Substitutions in a nanobody directed at an ArsR-type helix-turn-helix domain

A glutamate stood out as the only loop residue in an otherwise helical site on the target, an HTH arsR-type domain-containing protein from an unclassified Sphingomonas. All structures and binding effects reported here were predicted, and none were measured.

Target sequence: MNSERIPTILAAAGHPTRFEVLRLLSGEKDGLAAGEIGRRLEVGQSTLSSHLKKLADADLVSTTRSGTTISYRLNRSTAEAVGKAMTEL

Starting nanobody sequence: QVQLVESGGGSVQAGGSLRLSCAASGSILRLYIFGWFRQAPGKEREGVAALRPILGTTYYADSVKGRFTVSLDNAKNTVYLQMNSLKPEDTALYYCAATTRVIPLREGASAYDYWGQGTQVTVSA

Here is the predicted structure of the unmutated complex.
């Protein structure tokens, strides 16, 4: 991971909704569809779609397609790299 | 480990107000929801209000909506329940609760991991 990406990834994680998406996905090894994420967090789907795109663009979440369903997963390697960078300041 | 300590209960006449406090301590950074529950004699414990610390969203049972307000003081790690326009049917033992589980706000008592000792609220006609 390029160190220049660290601030970008932190900014993506820093929003209250995006942080709670990451927390939710950290407990879901098989991932969750956007509908279930929205149901759990009680966030509207249009708002959630924008947040999920920002997380994906920062490589904090990844997607898997199964038929017509897209599942989102926490990208643990990205989360670990950022956490390590923070502890090594 | 999380400790929750309620205070502010007491006796008041109908139409009166009380403010309950719930001081949280210990490993509180992972708490997802604070909830207020109440239990009248001979009844099951019921949810009254809930708050997500990070998202800032709230929930109220229909029986208290418009009369009760839940809030959080992050500096003191203290959750409040402001109870206005109290009625005799609000008489109960009130509990503060919290969970790390990422769930909808209206989930019942079984979803909560941490509980306070309770504080008595008595509303006389």
């Amino acid at each position: 991971m390029n160190s220049e990406r660290i601030p970008t990834i932190l900014a993506a994680a820093g929003h209250p909704t995006r942080f709670e998406v990451l927390r939710l996905l950290s407990g879901e090894k098989d991932g969750l569809a956007a509908g279930e994420i929205g149901r759990r967090l009680e966030v509207g789907q249009s708002t959630l779609s924008s947040h999920l795109k920002k997380l994906a663009d920062a490589d904090l979440v990844s997607t898997t397609r199964s038929g017509t369903t897209i599942s989102y997963r926490l990208n643990r390697s990205t989360a670990e790299a950022v956490g390590k960078a923070m502890t090594e300041l | 480990q999380v400790q929750l300590v309620e205070s502010g209960g007491g006796s008041v006449q109908a139409g009166g107000s009380l403010r309950l406090s719930c001081a949280a301590s210990g490993s509180i950074l992972r708490l997802y929801i604070f909830g207020w529950f109440r239990q009248a004699p001979g009844k099951e414990r019921e949810g009254v209000a809930a708050l997500r610390p990070i998202l800032g969203t709230t929930y109220y049972a229909d029986s208290v909506k418009g009369r009760f307000t839940v809030s959080l003081d992050n500096a003191k790690n203290t959750v409040y329940l402001q109870m206005n326009s109290l009625k005799p049917e609000d008489t109960a033992l009130y509990y503060c609760a919290a969970t790390t589980r990422v769930i909808p706000l209206r989930e019942g008592a079984s979803a909560y991991d941490y509980w306070g000792q309770g504080t008595q609220v008595t509303v006389s006609a």

Numbering is sequential along each chain, with no antibody scheme applied. The target's loop glutamate, Glu42, followed helical Arg39, Arg40 and Leu41, and a second helical stretch supplied Pro16, Thr17, Phe19, Glu20, Arg23 and Leu24. All substitutions were in the binder, and each design was made from and compared with the parent, the best design up to that point.

Design 1. L31I replaced a CDR1 leucine that only grazed target Arg23. The complex was predicted to form more readily, and this design became the parent. Ile31 made the same marginal contact, so the contacts did not explain the gain.

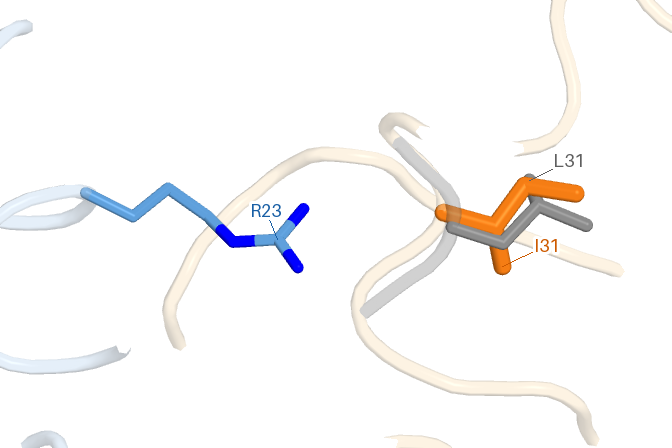
L31I beside target Arg23, with the old side chain in gray, the new one in orange and target residues in blue. Here and below, any dashes link polar atoms that lie close in one sampled model; the text follows the consensus of the predictions, so the two can differ.

Design 2. Y32I in CDR1 was combined with R52D and L55R in CDR2. Tyr32 had packed against target Glu20, Arg23 and Leu41, and Leu55 against Pro16, Thr17 and Glu20. Arg52 had formed a salt bridge with target Glu42 and a hydrogen bond to the Arg40 backbone. This form was predicted to grip far less tightly, and no reliable pose emerged. Placing an acid opposite Glu42 may have contributed, but two packing residues changed as well.

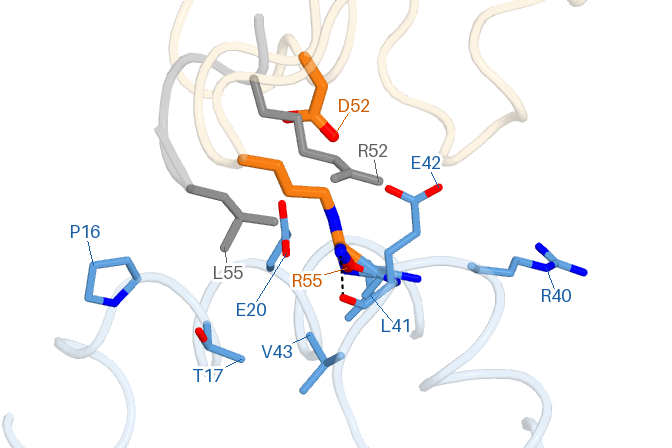
L55R and R52D with target Pro16, Thr17, Glu20, Arg40 and Glu42.

Design 3. R30I altered a CDR1 residue whose backbone was hydrogen-bonded to target Arg23. Predicted binding fell. Ile30 kept that bond, which needs no particular side chain. Elsewhere, Arg52 lost its bond to target Arg40, Leu55 left Pro16, and Pro104 left Glu42, suggesting an indirect effect on how this parent sat.

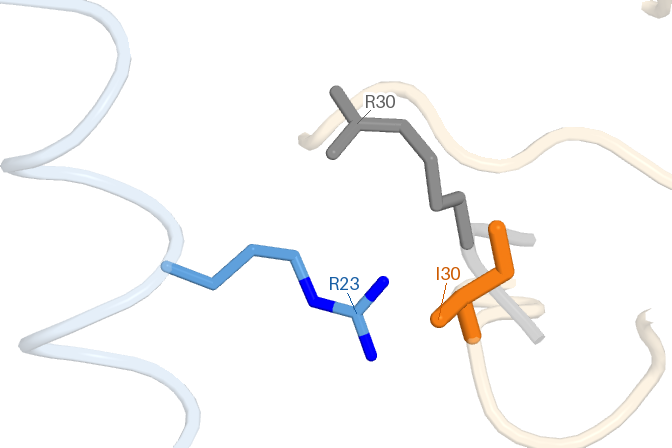
R30I beside target Arg23.

Design 4. L55I exchanged the leucine lying against target Pro16, Thr17 and Glu20 for its isomer. The model indicated much worse binding. Ile55 reached only Glu20. Isoleucine branches closer to the backbone, and probably could not cover the surface that leucine had, despite being similarly hydrophobic.

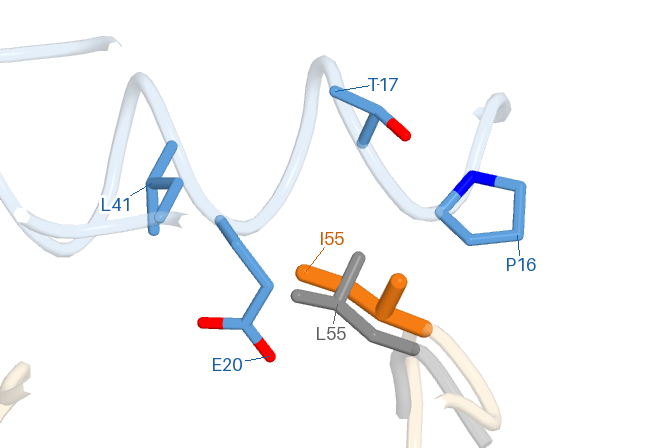
L55I with target Pro16, Thr17, Glu20 and Leu41.

Design 5. R30K, I54V and L105D spanned all three CDRs. The backbones of Arg30 and Leu105 had bonded to target Arg23 and Glu42, respectively, and Ile54 had packed against Pro16, Phe19 and Glu20. The predicted hold was looser. Lys30 and Val54 kept their predecessors' contacts, but Asp105 lost its bond and put a negative charge near Glu42. Binder Arg106 gained a salt bridge to that glutamate, while the Arg52 bond to Arg40 and the Pro104 packing disappeared. Charge repulsion was a plausible cause, though it was not isolated.

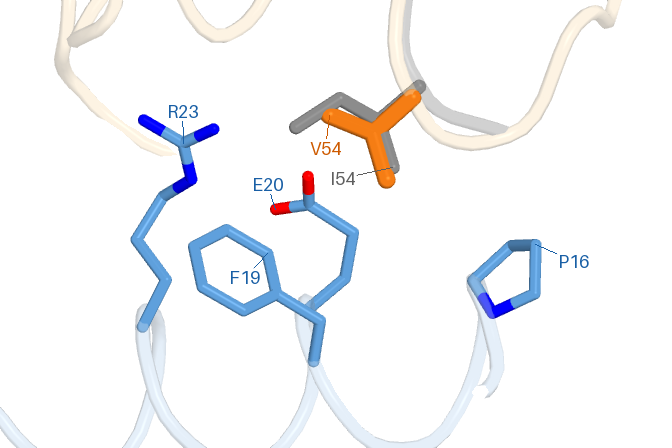
I54V with target Pro16, Phe19, Glu20 and Arg23.

Design 6. R30N, I31S and P104N changed the two CDR1 residues beside target Arg23 and a CDR3 proline resting on Glu42. The complex was predicted to form less readily. Asn30 made no stable contact, and the backbone bond to Arg23 passed to Ser31 and Thr100. Asn104 hydrogen-bonded to Glu42 and the Arg39 backbone, while Val102 gained packing on Glu20 and Leu105 on Glu42. However, Tyr32 left target Glu20 and Ile54 left Phe19. The new contacts apparently did not make up for those lost.

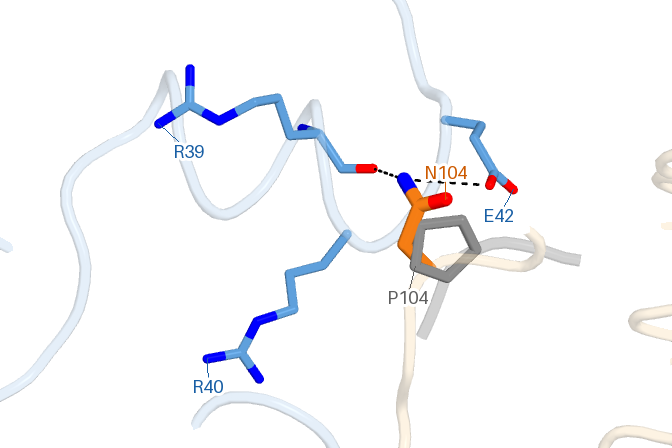
P104N with target Arg39, Arg40 and Glu42.

Design 7. R52K, I54Y and L55S altered the CDR2 salt bridge to target Glu42 and both residues covering Pro16 and its neighbors. The predicted grip was far weaker, with no dependable pose. Lysine retained the charge, but shorter reach at 52, added bulk at 54 or lost hydrophobic surface at 55 could each have mattered.

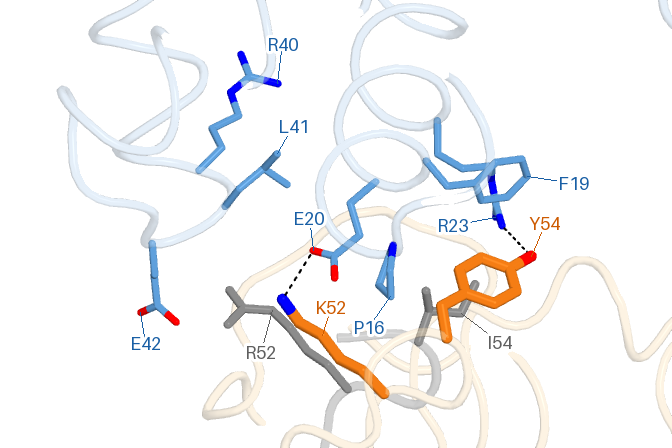
I54Y and R52K with target Pro16, Phe19, Glu20, Arg40 and Glu42.

Design 8. I31Y put an aromatic ring where isoleucine had scarcely met target Arg23. Predicted binding dropped sharply. Tyr31 packed against target Phe19, Thr100 gained a backbone bond to Arg23, and Leu105 packed on Glu42. In exchange, Arg30 lost its bond to Arg23, Tyr32 left Glu20, and Ile54 left Phe19. The ring seemed to reach Phe19 only by shifting the binder off existing contacts.

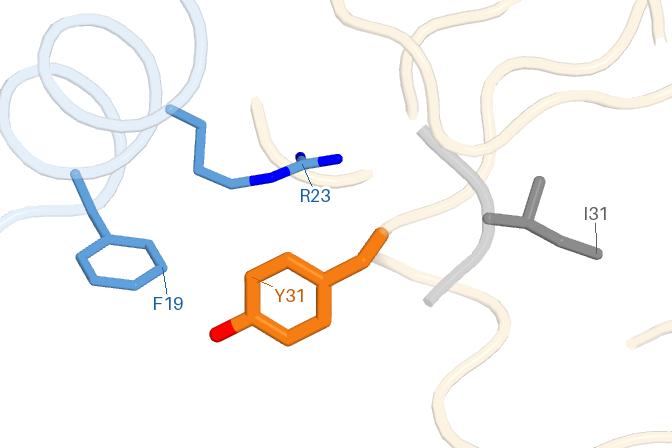
I31Y with target Phe19 and Arg23, the parent overlaid on the new pose.

Design 9. P104L replaced the CDR3 proline resting on target Glu42. Modelled binding was about the same, and the parent was retained. Leu104 packed against both Arg40 and Glu42, but the hydrogen bonds from Arg52 to Arg40 and from Leu105 to Glu42 were lost. These changes may have cancelled out.

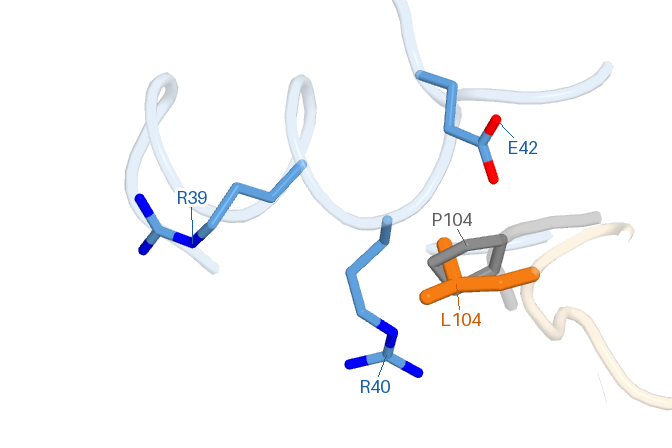
P104L with target Arg39, Arg40 and Glu42.

Design 10. R30S and I31L changed the pair beside target Arg23, and E107G removed a CDR3 side chain with no stable target contact. The predicted hold was much looser. Neither Ser30 nor Gly107 engaged the target steadily. Leu31 packed on Phe19 and, like Thr100, bonded to Arg23 through its backbone. Tyr32 left target Glu20, and both Pro104 and Leu105 lost their contacts with Glu42. As in design 8, contact between position 31 and Phe19 accompanied a shifted interface, although no single substitution could be blamed.

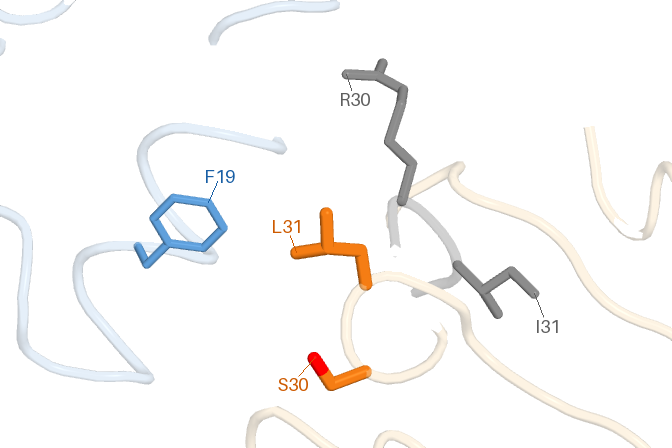
I31L and R30S with target Phe19, the parent overlaid on the new pose.

Design 11. T100V replaced a hydroxyl with a methyl group at a CDR3 position lacking steady target contact. The complex was predicted to form about as readily, and the parent stood. Val100 also stayed clear of the target, which probably explained the tolerance.

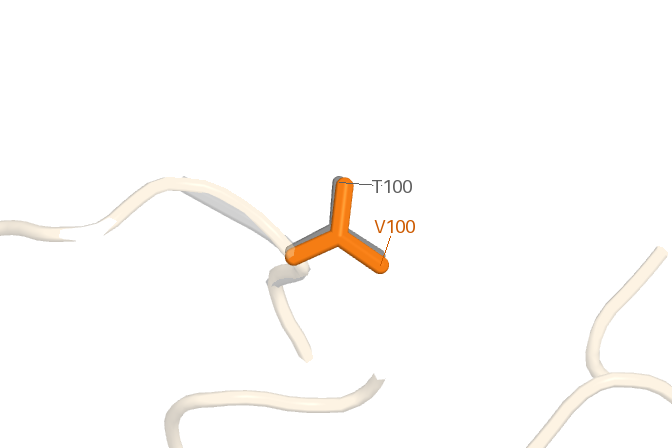
T100V, with no target residue close enough to be drawn.

Design 12. R30K, Y32Q and R52T altered the residue bonded to target Arg23, the ring on Glu20, Arg23 and Leu41, and the partner of Arg40 and Glu42. This form was predicted to grip far less tightly, and it could not be placed with confidence. As in design 2, the aromatic surface and the salt bridge were removed together, so their contributions could not be separated.

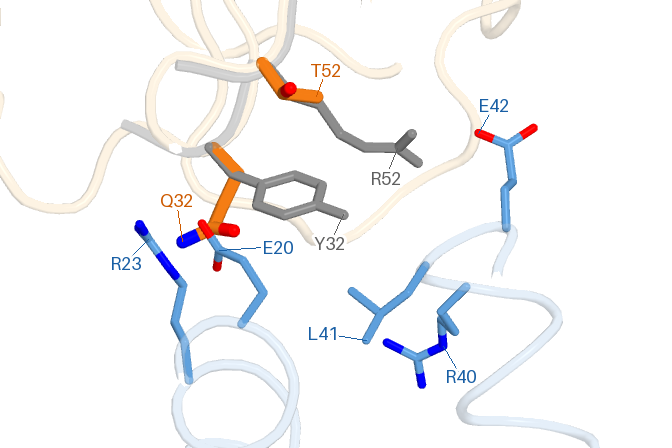
Y32Q and R52T overlaid on the parent's pose, with target Glu20, Arg23, Arg40, Leu41 and Glu42.

Design 13. I31T and I54V were combined with V102Q in CDR3. Ile31 had brushed target Arg23, Ile54 had covered Pro16, Phe19 and Glu20, and Val102 had packed against Arg23 and Leu24. Predicted binding fell steeply. Thr31 remained marginal, Val54 touched only Glu20, and Gln102 kept Leu24 but traded Arg23 for a hydrogen bond to Glu20. Leu105 gained packing on Glu42, while Arg30 lost its bond and Tyr32 left Glu20. Since Val54 had kept its contacts in design 5, polar glutamine at a nonpolar contact may have helped disturb the packing.

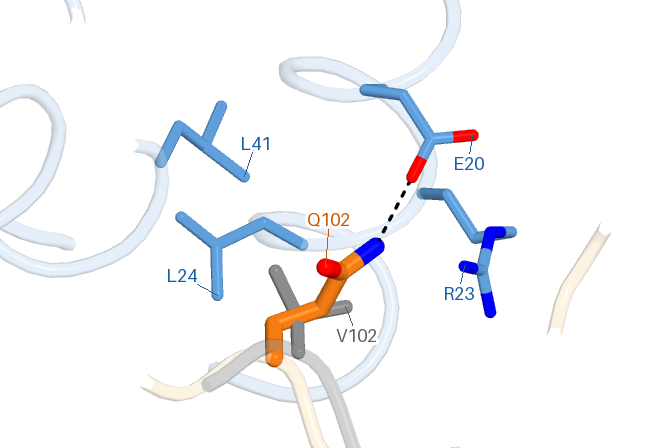
V102Q with target Glu20, Arg23, Leu24 and Leu41.

Design 14. V102I, P104L and L105V changed the CDR3 residues that had packed on target Arg23 and Leu24, rested on Glu42, and bonded to Glu42 through the backbone, respectively. The model indicated better binding, and this design became the parent. All three positions kept their contacts, although Arg52 lost its bond to target Arg40 and Leu55 left Pro16. A closer hydrophobic fit was possible, but the contacts did not explain the gain. P104L alone had been neutral, pointing to the other substitutions or to the combination.

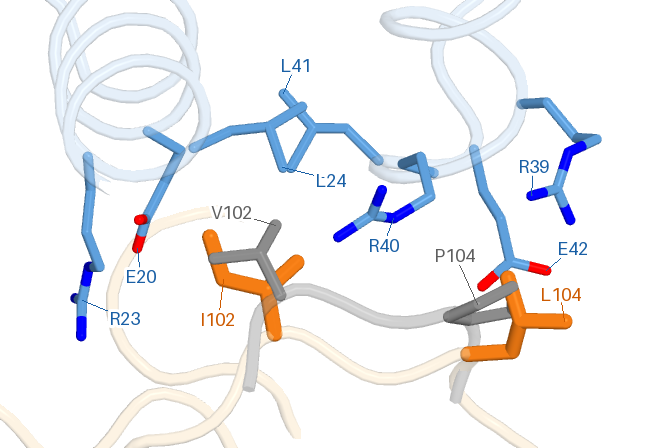
V102I and P104L with target Arg23, Leu24, Arg40, Leu41 and Glu42.

Design 15. R30I was made in the new parent, where the Arg30 backbone still bonded to target Arg23. The predicted hold was essentially unchanged, and the substitution was not carried forward. Ile30 kept the bond, Thr100 added another to Arg23, and Ile102 gained packing on target Leu41. Two of the contacts lost in design 3 were already absent from this parent, which may explain why the same substitution now cost little.

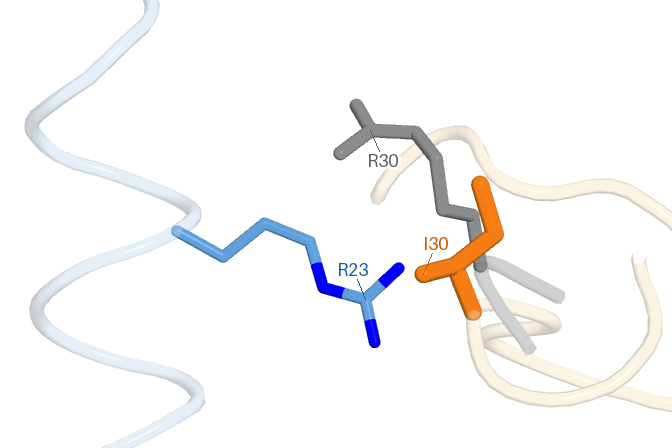
R30I beside target Arg23.

Design 16. R52Y, I54V and L104V changed the salt bridge to target Glu42, the packing on Pro16, Phe19 and Glu20, and the leucine against Glu42. The complex was predicted to form far less readily, and no trustworthy pose resulted. Losing the charge at 52 was a likely contributor, but two packing side chains were also shortened.

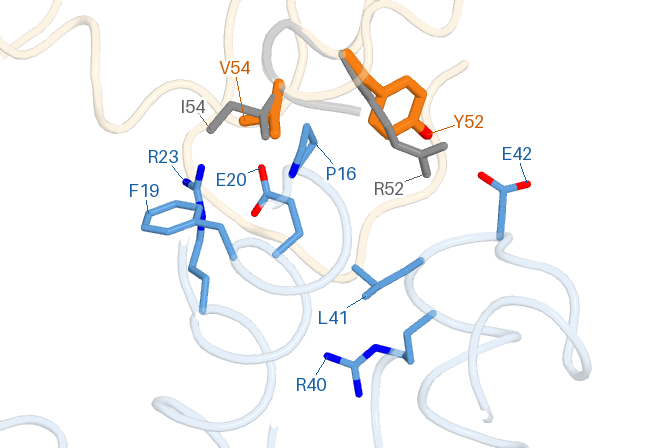
I54V and R52Y overlaid on the parent's pose, with target Pro16, Phe19, Glu20, Arg40 and Glu42.

Design 14 was the best overall, carrying L31I, V102I, P104L and L105V. It was predicted to bind far better than the starting nanobody, with moderate confidence in the modelled interface.

Final nanobody sequence: QVQLVESGGGSVQAGGSLRLSCAASGSILRIYIFGWFRQAPGKEREGVAALRPILGTTYYADSVKGRFTVSLDNAKNTVYLQMNSLKPEDTALYYCAATTRIILVREGASAYDYWGQGTQVTVSA

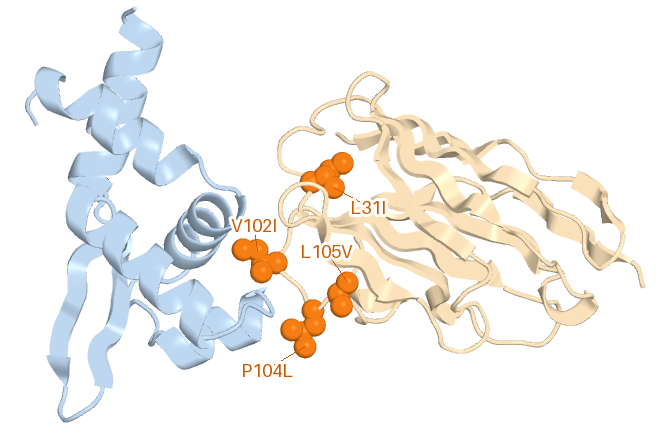
The final complex, with the target in pale blue, the binder in pale orange and side chains that differ from the start as orange spheres.

The predictions favored a binder that packed against the target's Pro16 to Leu24 stretch while holding Glu42. On the helix, they favored Tyr32 against Glu20 and Arg23, Ile54 against Pro16, Phe19 and Glu20, and Ile102 against Arg23 and Leu24. At binder position 55, facing Thr17 and Glu20, leucine was strongly preferred to isoleucine. Position 30 bonded to target Arg23 through its backbone, with a side-chain preference that depended on the parent, and isoleucine did best at 31.

At target Glu42, the predictions favored a salt bridge from Arg52, nonpolar packing from position 104 and a backbone hydrogen bond from a nonpolar residue at 105. Every design that replaced Arg52 lacked a reliable pose, although each carried other substitutions too. The predictions disfavored tyrosine at 31 and, on the weaker evidence of combined substitutions, acids near Glu42 and polar side chains in place of the binder's packing residues.